# Nanobody mutations at a helical surface of a Gemmata RNA methyltransferase

The nanobody covers a mostly helical surface of an RNA methyltransferase from Gemmata, where acidic, basic and amide side chains lie among small nonpolar ones. All structures and outcomes below are model predictions, and experiments might show something different.

Target sequence, possibly a single domain: MPGPRKTSAKATTDPQLVERVRVVLNGTRSVVEKKLFGGIAWLLNGNVCVGVWQRWLIARLGGDDVAALRDPNVRPFDITGKPMRGWVKVEPAGCATDDELRDWVQQCVAFVRTLPVK

Starting nanobody: QVQLQESGGGLVQAGGSLRLSCAVSGIAFSLVSMYWYRQAPGKQRELVAIIRISGITIYADSAKGRFTISRDNTKNTVYLQMDNLKPEDTAVYYCNAPGLNSPYWGQGTQVTVSS

Residues are numbered sequentially along each chain, without an antibody numbering scheme. Every mutation is in the nanobody, and each mutant is built on and compared with the template, the best design up to that point.

## Mutant 1

In CDR3, p.Leu100Glu is expected to hurt binding. Leu100 packs against target Gln106 and Val109 and hydrogen-bonds through its backbone to Arg113. Glutamate gives up these contacts and touches target Gly27 instead, probably because a carboxylate is poorly suited to this partly nonpolar patch. The starting design remains the template.

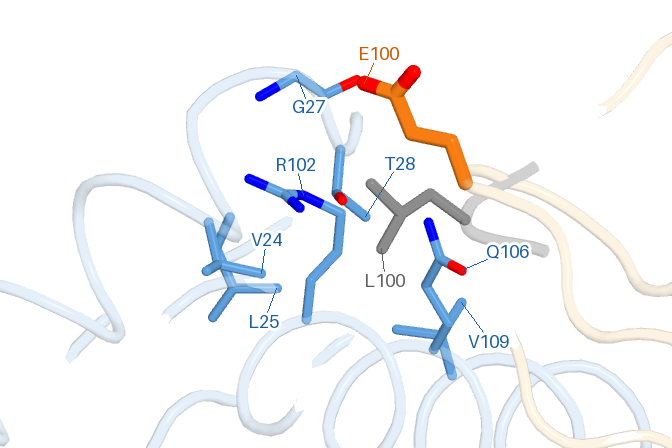
The p.Leu100Glu site, with the old side chain in gray, the new one in orange and target residues, including Gly27, Gln106 and Val109, in blue. Each close-up shows one of several predicted models, with close polar atoms joined by dashes; the discussion ignores those that don't recur across predictions.

## Mutant 2

The combination of p.Ser33Thr in CDR1, p.Arg52Lys in CDR2 and p.Gly99Leu in CDR3 scores below the template. Threonine preserves the hydrogen bonds to target Asp103, and Leu99 only grazes the surface. Lysine keeps the salt bridge to target Asp71 but loses arginine's packing on Trp104 and hydrogen bond to Gln107. The missing guanidinium group may matter, although this mutant cannot separate the mutations.

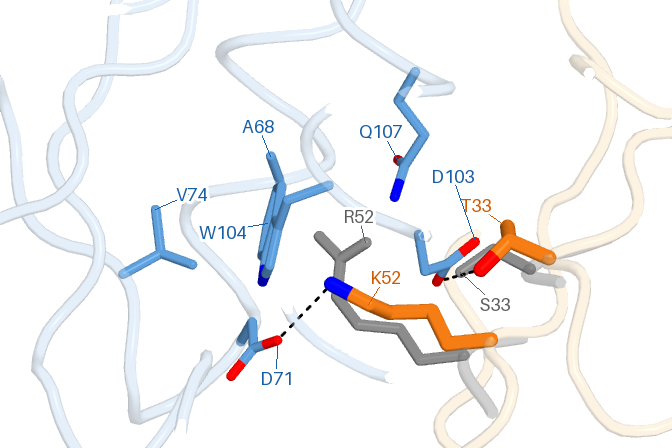
The p.Arg52Lys and p.Ser33Thr sites with target Asp71, Asp103, Trp104 and Gln107.

## Mutant 3

On its own, p.Gly99Leu scores above the template and is carried forward. The contacts do not explain the gain: glycine and leucine both merely brush target Gln106, and binder Pro98 stops packing on that residue. Leucine may restrict the flexibility of CDR3. The result also suggests that mutant 2 suffers from one or both of its other mutations.

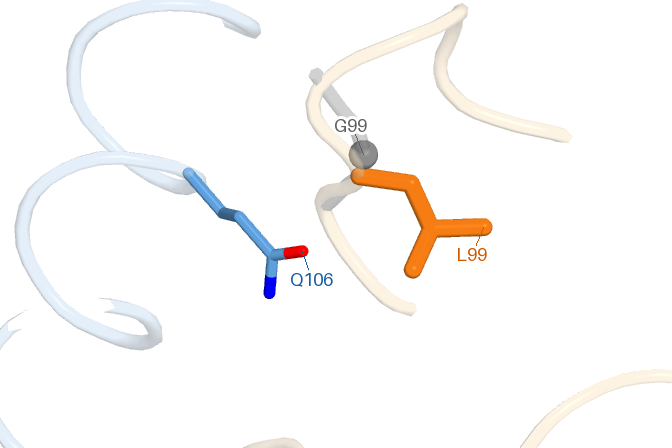
The p.Gly99Leu site beside target Gln106.

## Mutant 4

The CDR2 mutation p.Ile58Lys is expected to hurt binding greatly. Ile58 rests against target Ala67 and Asp71, whereas the mutant has no reliably modelled binding position. Lysine removes a branched nonpolar surface and brings positive charge near target Arg70, either of which could be responsible.

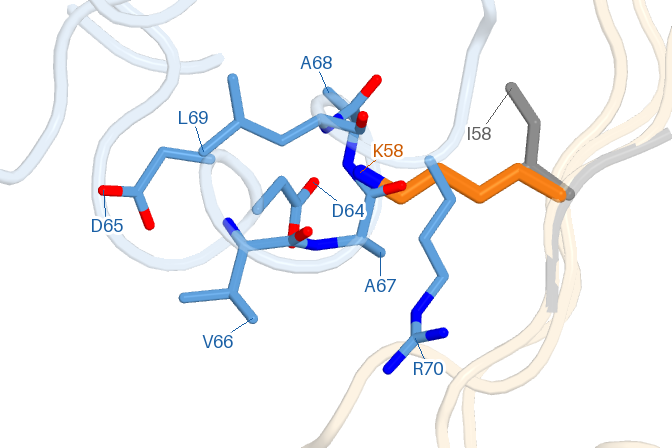
The p.Ile58Lys mutant laid onto the template's pose, near target Asp64, Ala67 and Arg70.

## Mutant 5

With p.Leu100Gly, the nanobody scores below the template. The backbone hydrogen bond to target Arg113 survives, but the packing on Gln106 and Val109 disappears with the side chain. Together with mutant 1, this points to a contribution from nonpolar bulk at this CDR3 position.

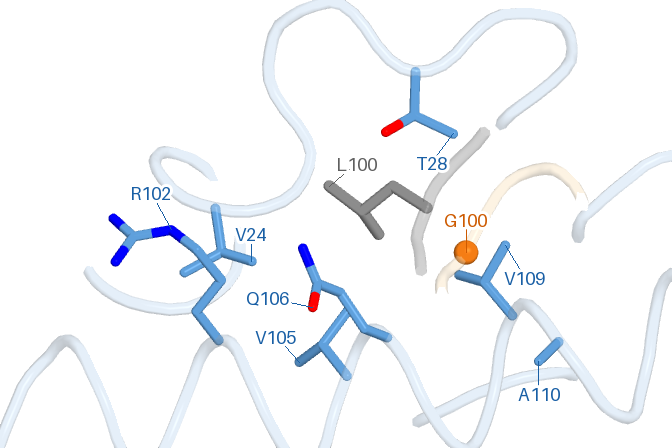
The p.Leu100Gly site with target Gln106, Val109 and their neighbors.

## Mutant 6

In CDR1, p.Val32Phe is expected to hurt binding. Val32 makes only glancing contact with target Asp103 and Gln106. Phenylalanine packs on Gln106, and the backbone of binder Leu31 gains a hydrogen bond to target Arg102. These additions do not account for the decline, but a large nonpolar ring may fit badly among such polar neighbors.

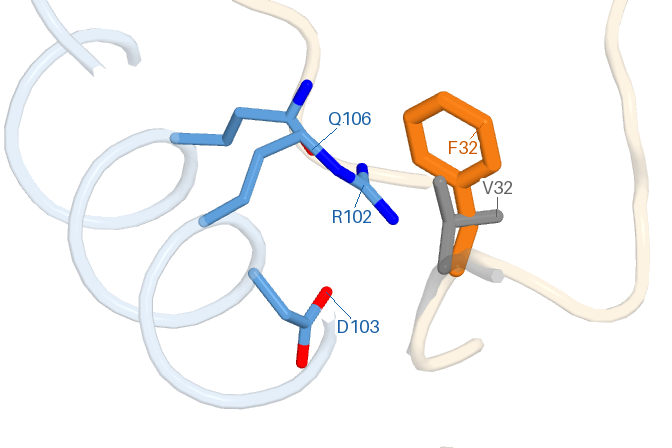
The p.Val32Phe site with target Arg102, Asp103 and Gln106.

## Mutant 7

At the same position, p.Val32Asn is expected to help, and this mutant becomes the template. Where valine hardly reaches the target, asparagine hydrogen-bonds to Arg102 and Gln106. Binder Ile56 also shifts from target Asp71 to Pro72. The Leu31 backbone bond to Arg102 appears here as it does with phenylalanine, so the small polar amide is the likelier source of the gain.

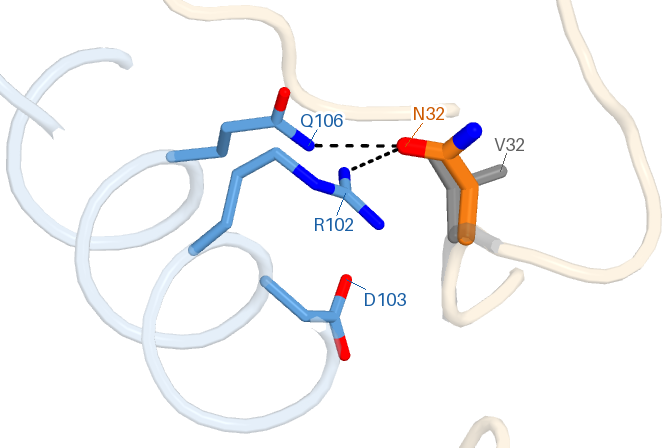
The p.Val32Asn site with target Arg102, Asp103 and Gln106.

## Mutant 8

Together, p.Leu31Ile in CDR1, p.Ile58Leu in CDR2 and p.Pro98Phe in CDR3 score far below the template. Residue 31 trades its backbone bond to target Arg102 for packing on Asp99, and residue 58 loses Ala67 while keeping Arg70 and Asp71. Phe98 meets target Ala110, abandoning proline's backbone bond to Gln106 and packing on Gln107. Replacing a rigid proline may reshape CDR3, but no single cause is isolated.

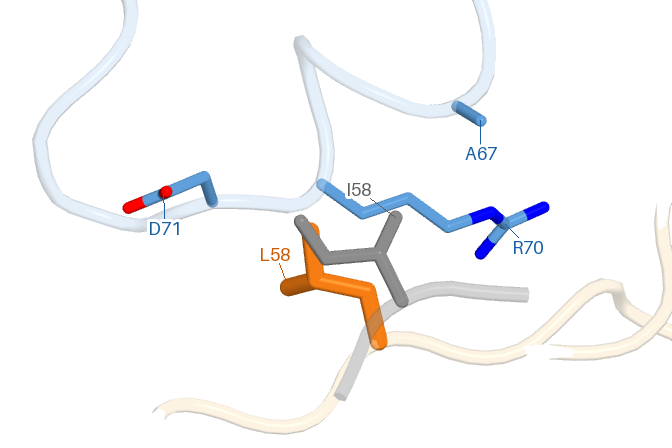
The p.Ile58Leu site with target Ala67, Arg70 and Asp71.

## Mutant 9

A large loss of binding is predicted for p.Ile53Asp in CDR2. Isoleucine lies against target Asp99 and Glu100, with Asp103 nearby. Aspartate would put a negative charge into this acidic cluster, and repulsion plausibly explains why the mutant cannot be placed on the target with confidence.

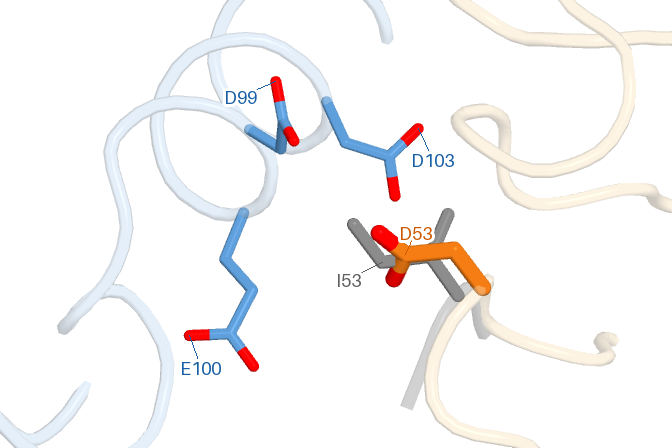
The p.Ile53Asp mutant laid onto the template's pose, beside target Asp99, Glu100 and Asp103.

## Mutant 10

The CDR3 mutation p.Pro103Val scores about level with the template and is not kept. Proline only skims target Arg113, while valine packs on Ala110. Meanwhile, binder Pro98 loses its contact with target Gln107, and binder Leu100 its contact with Val109, so gains and losses may cancel.

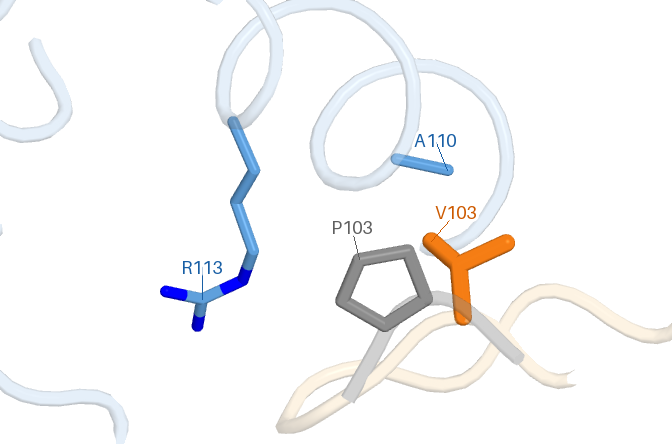
The p.Pro103Val site with target Ala110 and Arg113.

## Mutant 11

Little change is expected from p.Tyr59Phe in CDR2, and the template stands. Tyrosine has scant contact with target Arg70, so its hydroxyl appears dispensable. The Phe59 backbone gains a hydrogen bond to Arg70, while binder Asn32 loses its bond to target Arg102.

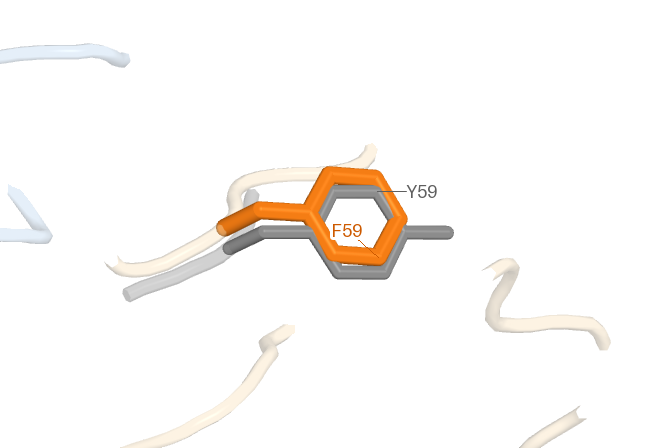
The p.Tyr59Phe site, with no target residue close enough to be drawn.

## Mutant 12

Combining p.Asn32Pro in CDR1 with p.Leu99Asn and p.Leu100Gly in CDR3 is expected to hurt binding severely. None of the new residues holds a stable contact with the target. Asn32's hydrogen bonds to target Arg102 and Gln106 vanish, as do Leu100's packing on Val105, Gln106 and Val109 and its backbone bond to Arg113. Even framework Tyr37 releases target Asp64. Gly100 is unfavorable alone, and the other mutations probably compound the loss.

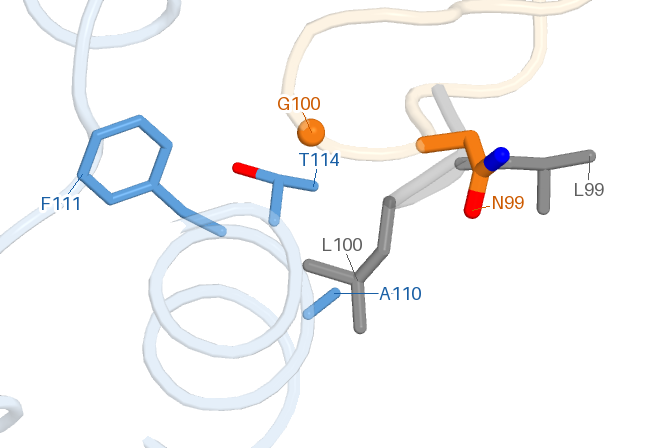
The p.Leu100Gly and p.Leu99Asn sites, with the old binder laid onto the new pose near target Ala110, Phe111 and Thr114.

## Mutant 13

A mutant carrying p.Leu31Ser in CDR1 and p.Leu100Phe and p.Asn101Asp in CDR3 scores above the template and replaces it. Ser31 hydrogen-bonds to and packs on target Asp99, in place of leucine's backbone bond to Arg102. Phe100 retains leucine's contacts and extends to target Val24 and Arg102. Asp101 has no persistent partner, where asparagine just brushed Arg113, and binder Asn32 loses its bond to Arg102. Fuller coverage of the valine patch by the aromatic ring is a plausible benefit, but the credit cannot be divided among the mutations.

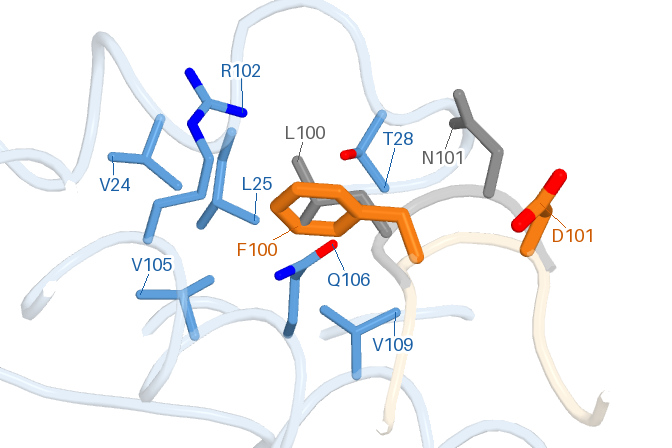
The p.Leu100Phe and p.Asn101Asp sites with target Val24, Arg102, Val105, Gln106 and Val109.

## Mutant 14

Introducing p.Ser33Lys in CDR1 with p.Pro98His and p.Phe100Met in CDR3 sends the design far below the template, with no trustworthy model of the complex. In the template, Ser33 hydrogen-bonds to target Asp103, Pro98 packs on Gln107, and Phe100 covers the valine patch. Lysine may be too long for serine's place despite its complementary charge, but any of the mutations could be at fault.

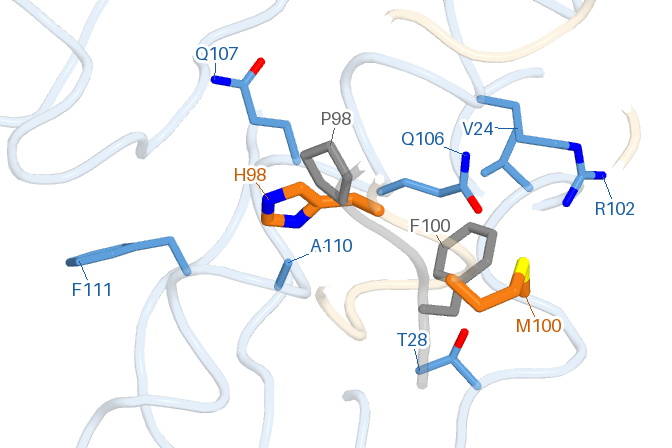
The p.Phe100Met and p.Pro98His sites, with the mutant laid onto the template's pose near target Val24, Gln106 and Gln107.

## Mutant 15

In CDR2, p.Arg52Val is expected to hurt binding badly. Arginine forms a salt bridge with target Asp71 and packs on Trp104. Valine has neither the charge nor the reach for this pairing, which may be why no dependable binding position emerges.

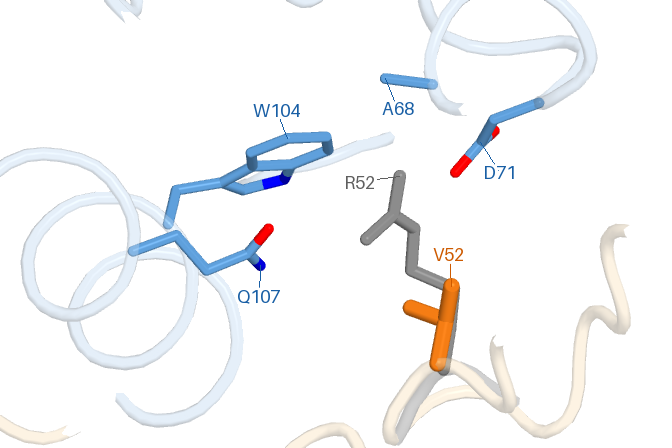
The p.Arg52Val site with target Asp71, Trp104 and Gln107.

## Mutant 16

The CDR1 mutation p.Ser31Thr scores about the same as the template, so serine stays. Threonine keeps the packing on target Asp99 but lacks serine's hydrogen bond to it. That bond seems to contribute little, or the added methyl group may compensate.

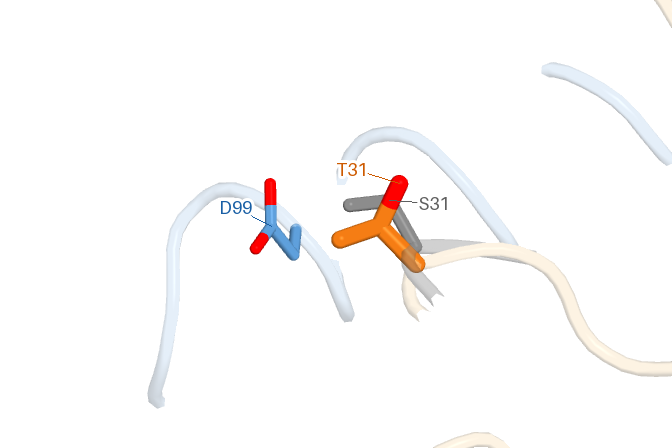
The p.Ser31Thr site beside target Asp99.

## Mutant 17

With p.Ile53Asn in CDR2 and p.Leu99Asn and p.Phe100Gln in CDR3, the design scores far below the template. Asn53 largely gives up isoleucine's packing on target Asp99 and Asp103, while residue 99 remains peripheral. Gln100 keeps the backbone bond to target Arg113 and hydrogen-bonds to the Val24 backbone, but loses the ring's broad packing. Binder Asp101 gains a salt bridge to Arg113, and Asn32 loses its bond to target Gln106. Taken as a set, the new polar contacts appear to be a poor exchange for nonpolar packing.

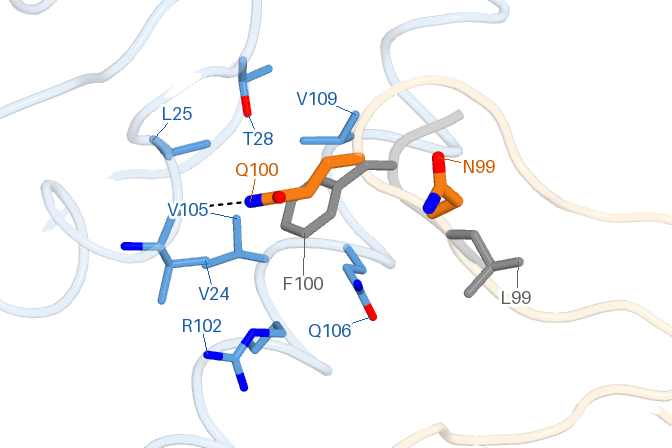
The p.Phe100Gln and p.Leu99Asn sites with target Val24, Val105, Gln106 and Val109.

## Mutant 18

The CDR2 mutation p.Arg52Ser is expected to hurt binding greatly, and the complex cannot be modelled with confidence. Like valine, serine is too short and lacks the charge to replace arginine against target Asp71 and Trp104. Similar results for a polar and a nonpolar replacement suggest that the long cationic side chain anchors the nanobody.

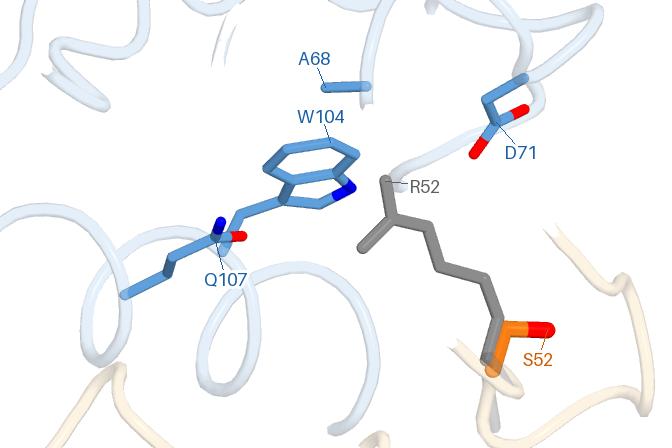
The p.Arg52Ser mutant laid onto the template's pose, near target Asp71, Trp104 and Gln107.

## The resulting design and what the target favors

Mutant 13 is the best overall. It carries p.Leu31Ser, p.Val32Asn, p.Gly99Leu, p.Leu100Phe and p.Asn101Asp, scores far above the starting design, and has a confidently predicted interface.

Final nanobody: QVQLQESGGGLVQAGGSLRLSCAVSGIAFSSNSMYWYRQAPGKQRELVAIIRISGITIYADSAKGRFTISRDNTKNTVYLQMDNLKPEDTAVYYCNAPLFDSPYWGQGTQVTVSS

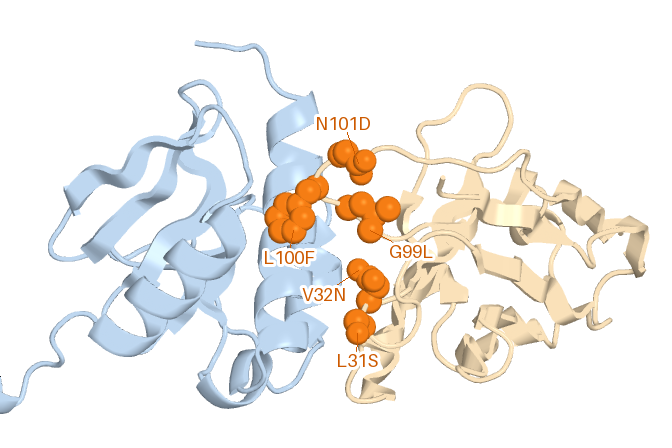
The final complex, with the target in pale blue, the nanobody in pale orange and side chains that differ from the start as orange spheres.

In CDR2, the predictions favor arginine at position 52, against target Asp71 and Trp104, flanked by isoleucines at 53 and 58. In CDR3, they favor a large nonpolar residue at 100, with phenylalanine covering target Val24, Val105 and Val109 in the best design. Leucine is preferred to glycine at 99, despite little direct contact.

In CDR1, they favor small polar side chains: asparagine at 32 for target Gln106, and serine or threonine at 31 beside Asp99. Binder Ser33 bonds to target Asp103 and binder Pro98 packs on Gln107, though neither is mutated alone. The nanobody's Tyr35, Tyr37 and Asp61 add untested polar contacts with target Gln107, Asp64 and Arg70, respectively, while its positions 59 and 103 tolerate the replacements tried.

The predictions argue against short uncharged residues at binder position 52, negative charge at 53, lysine at 58, a bulky ring at 32, and glycine or glutamate at 100.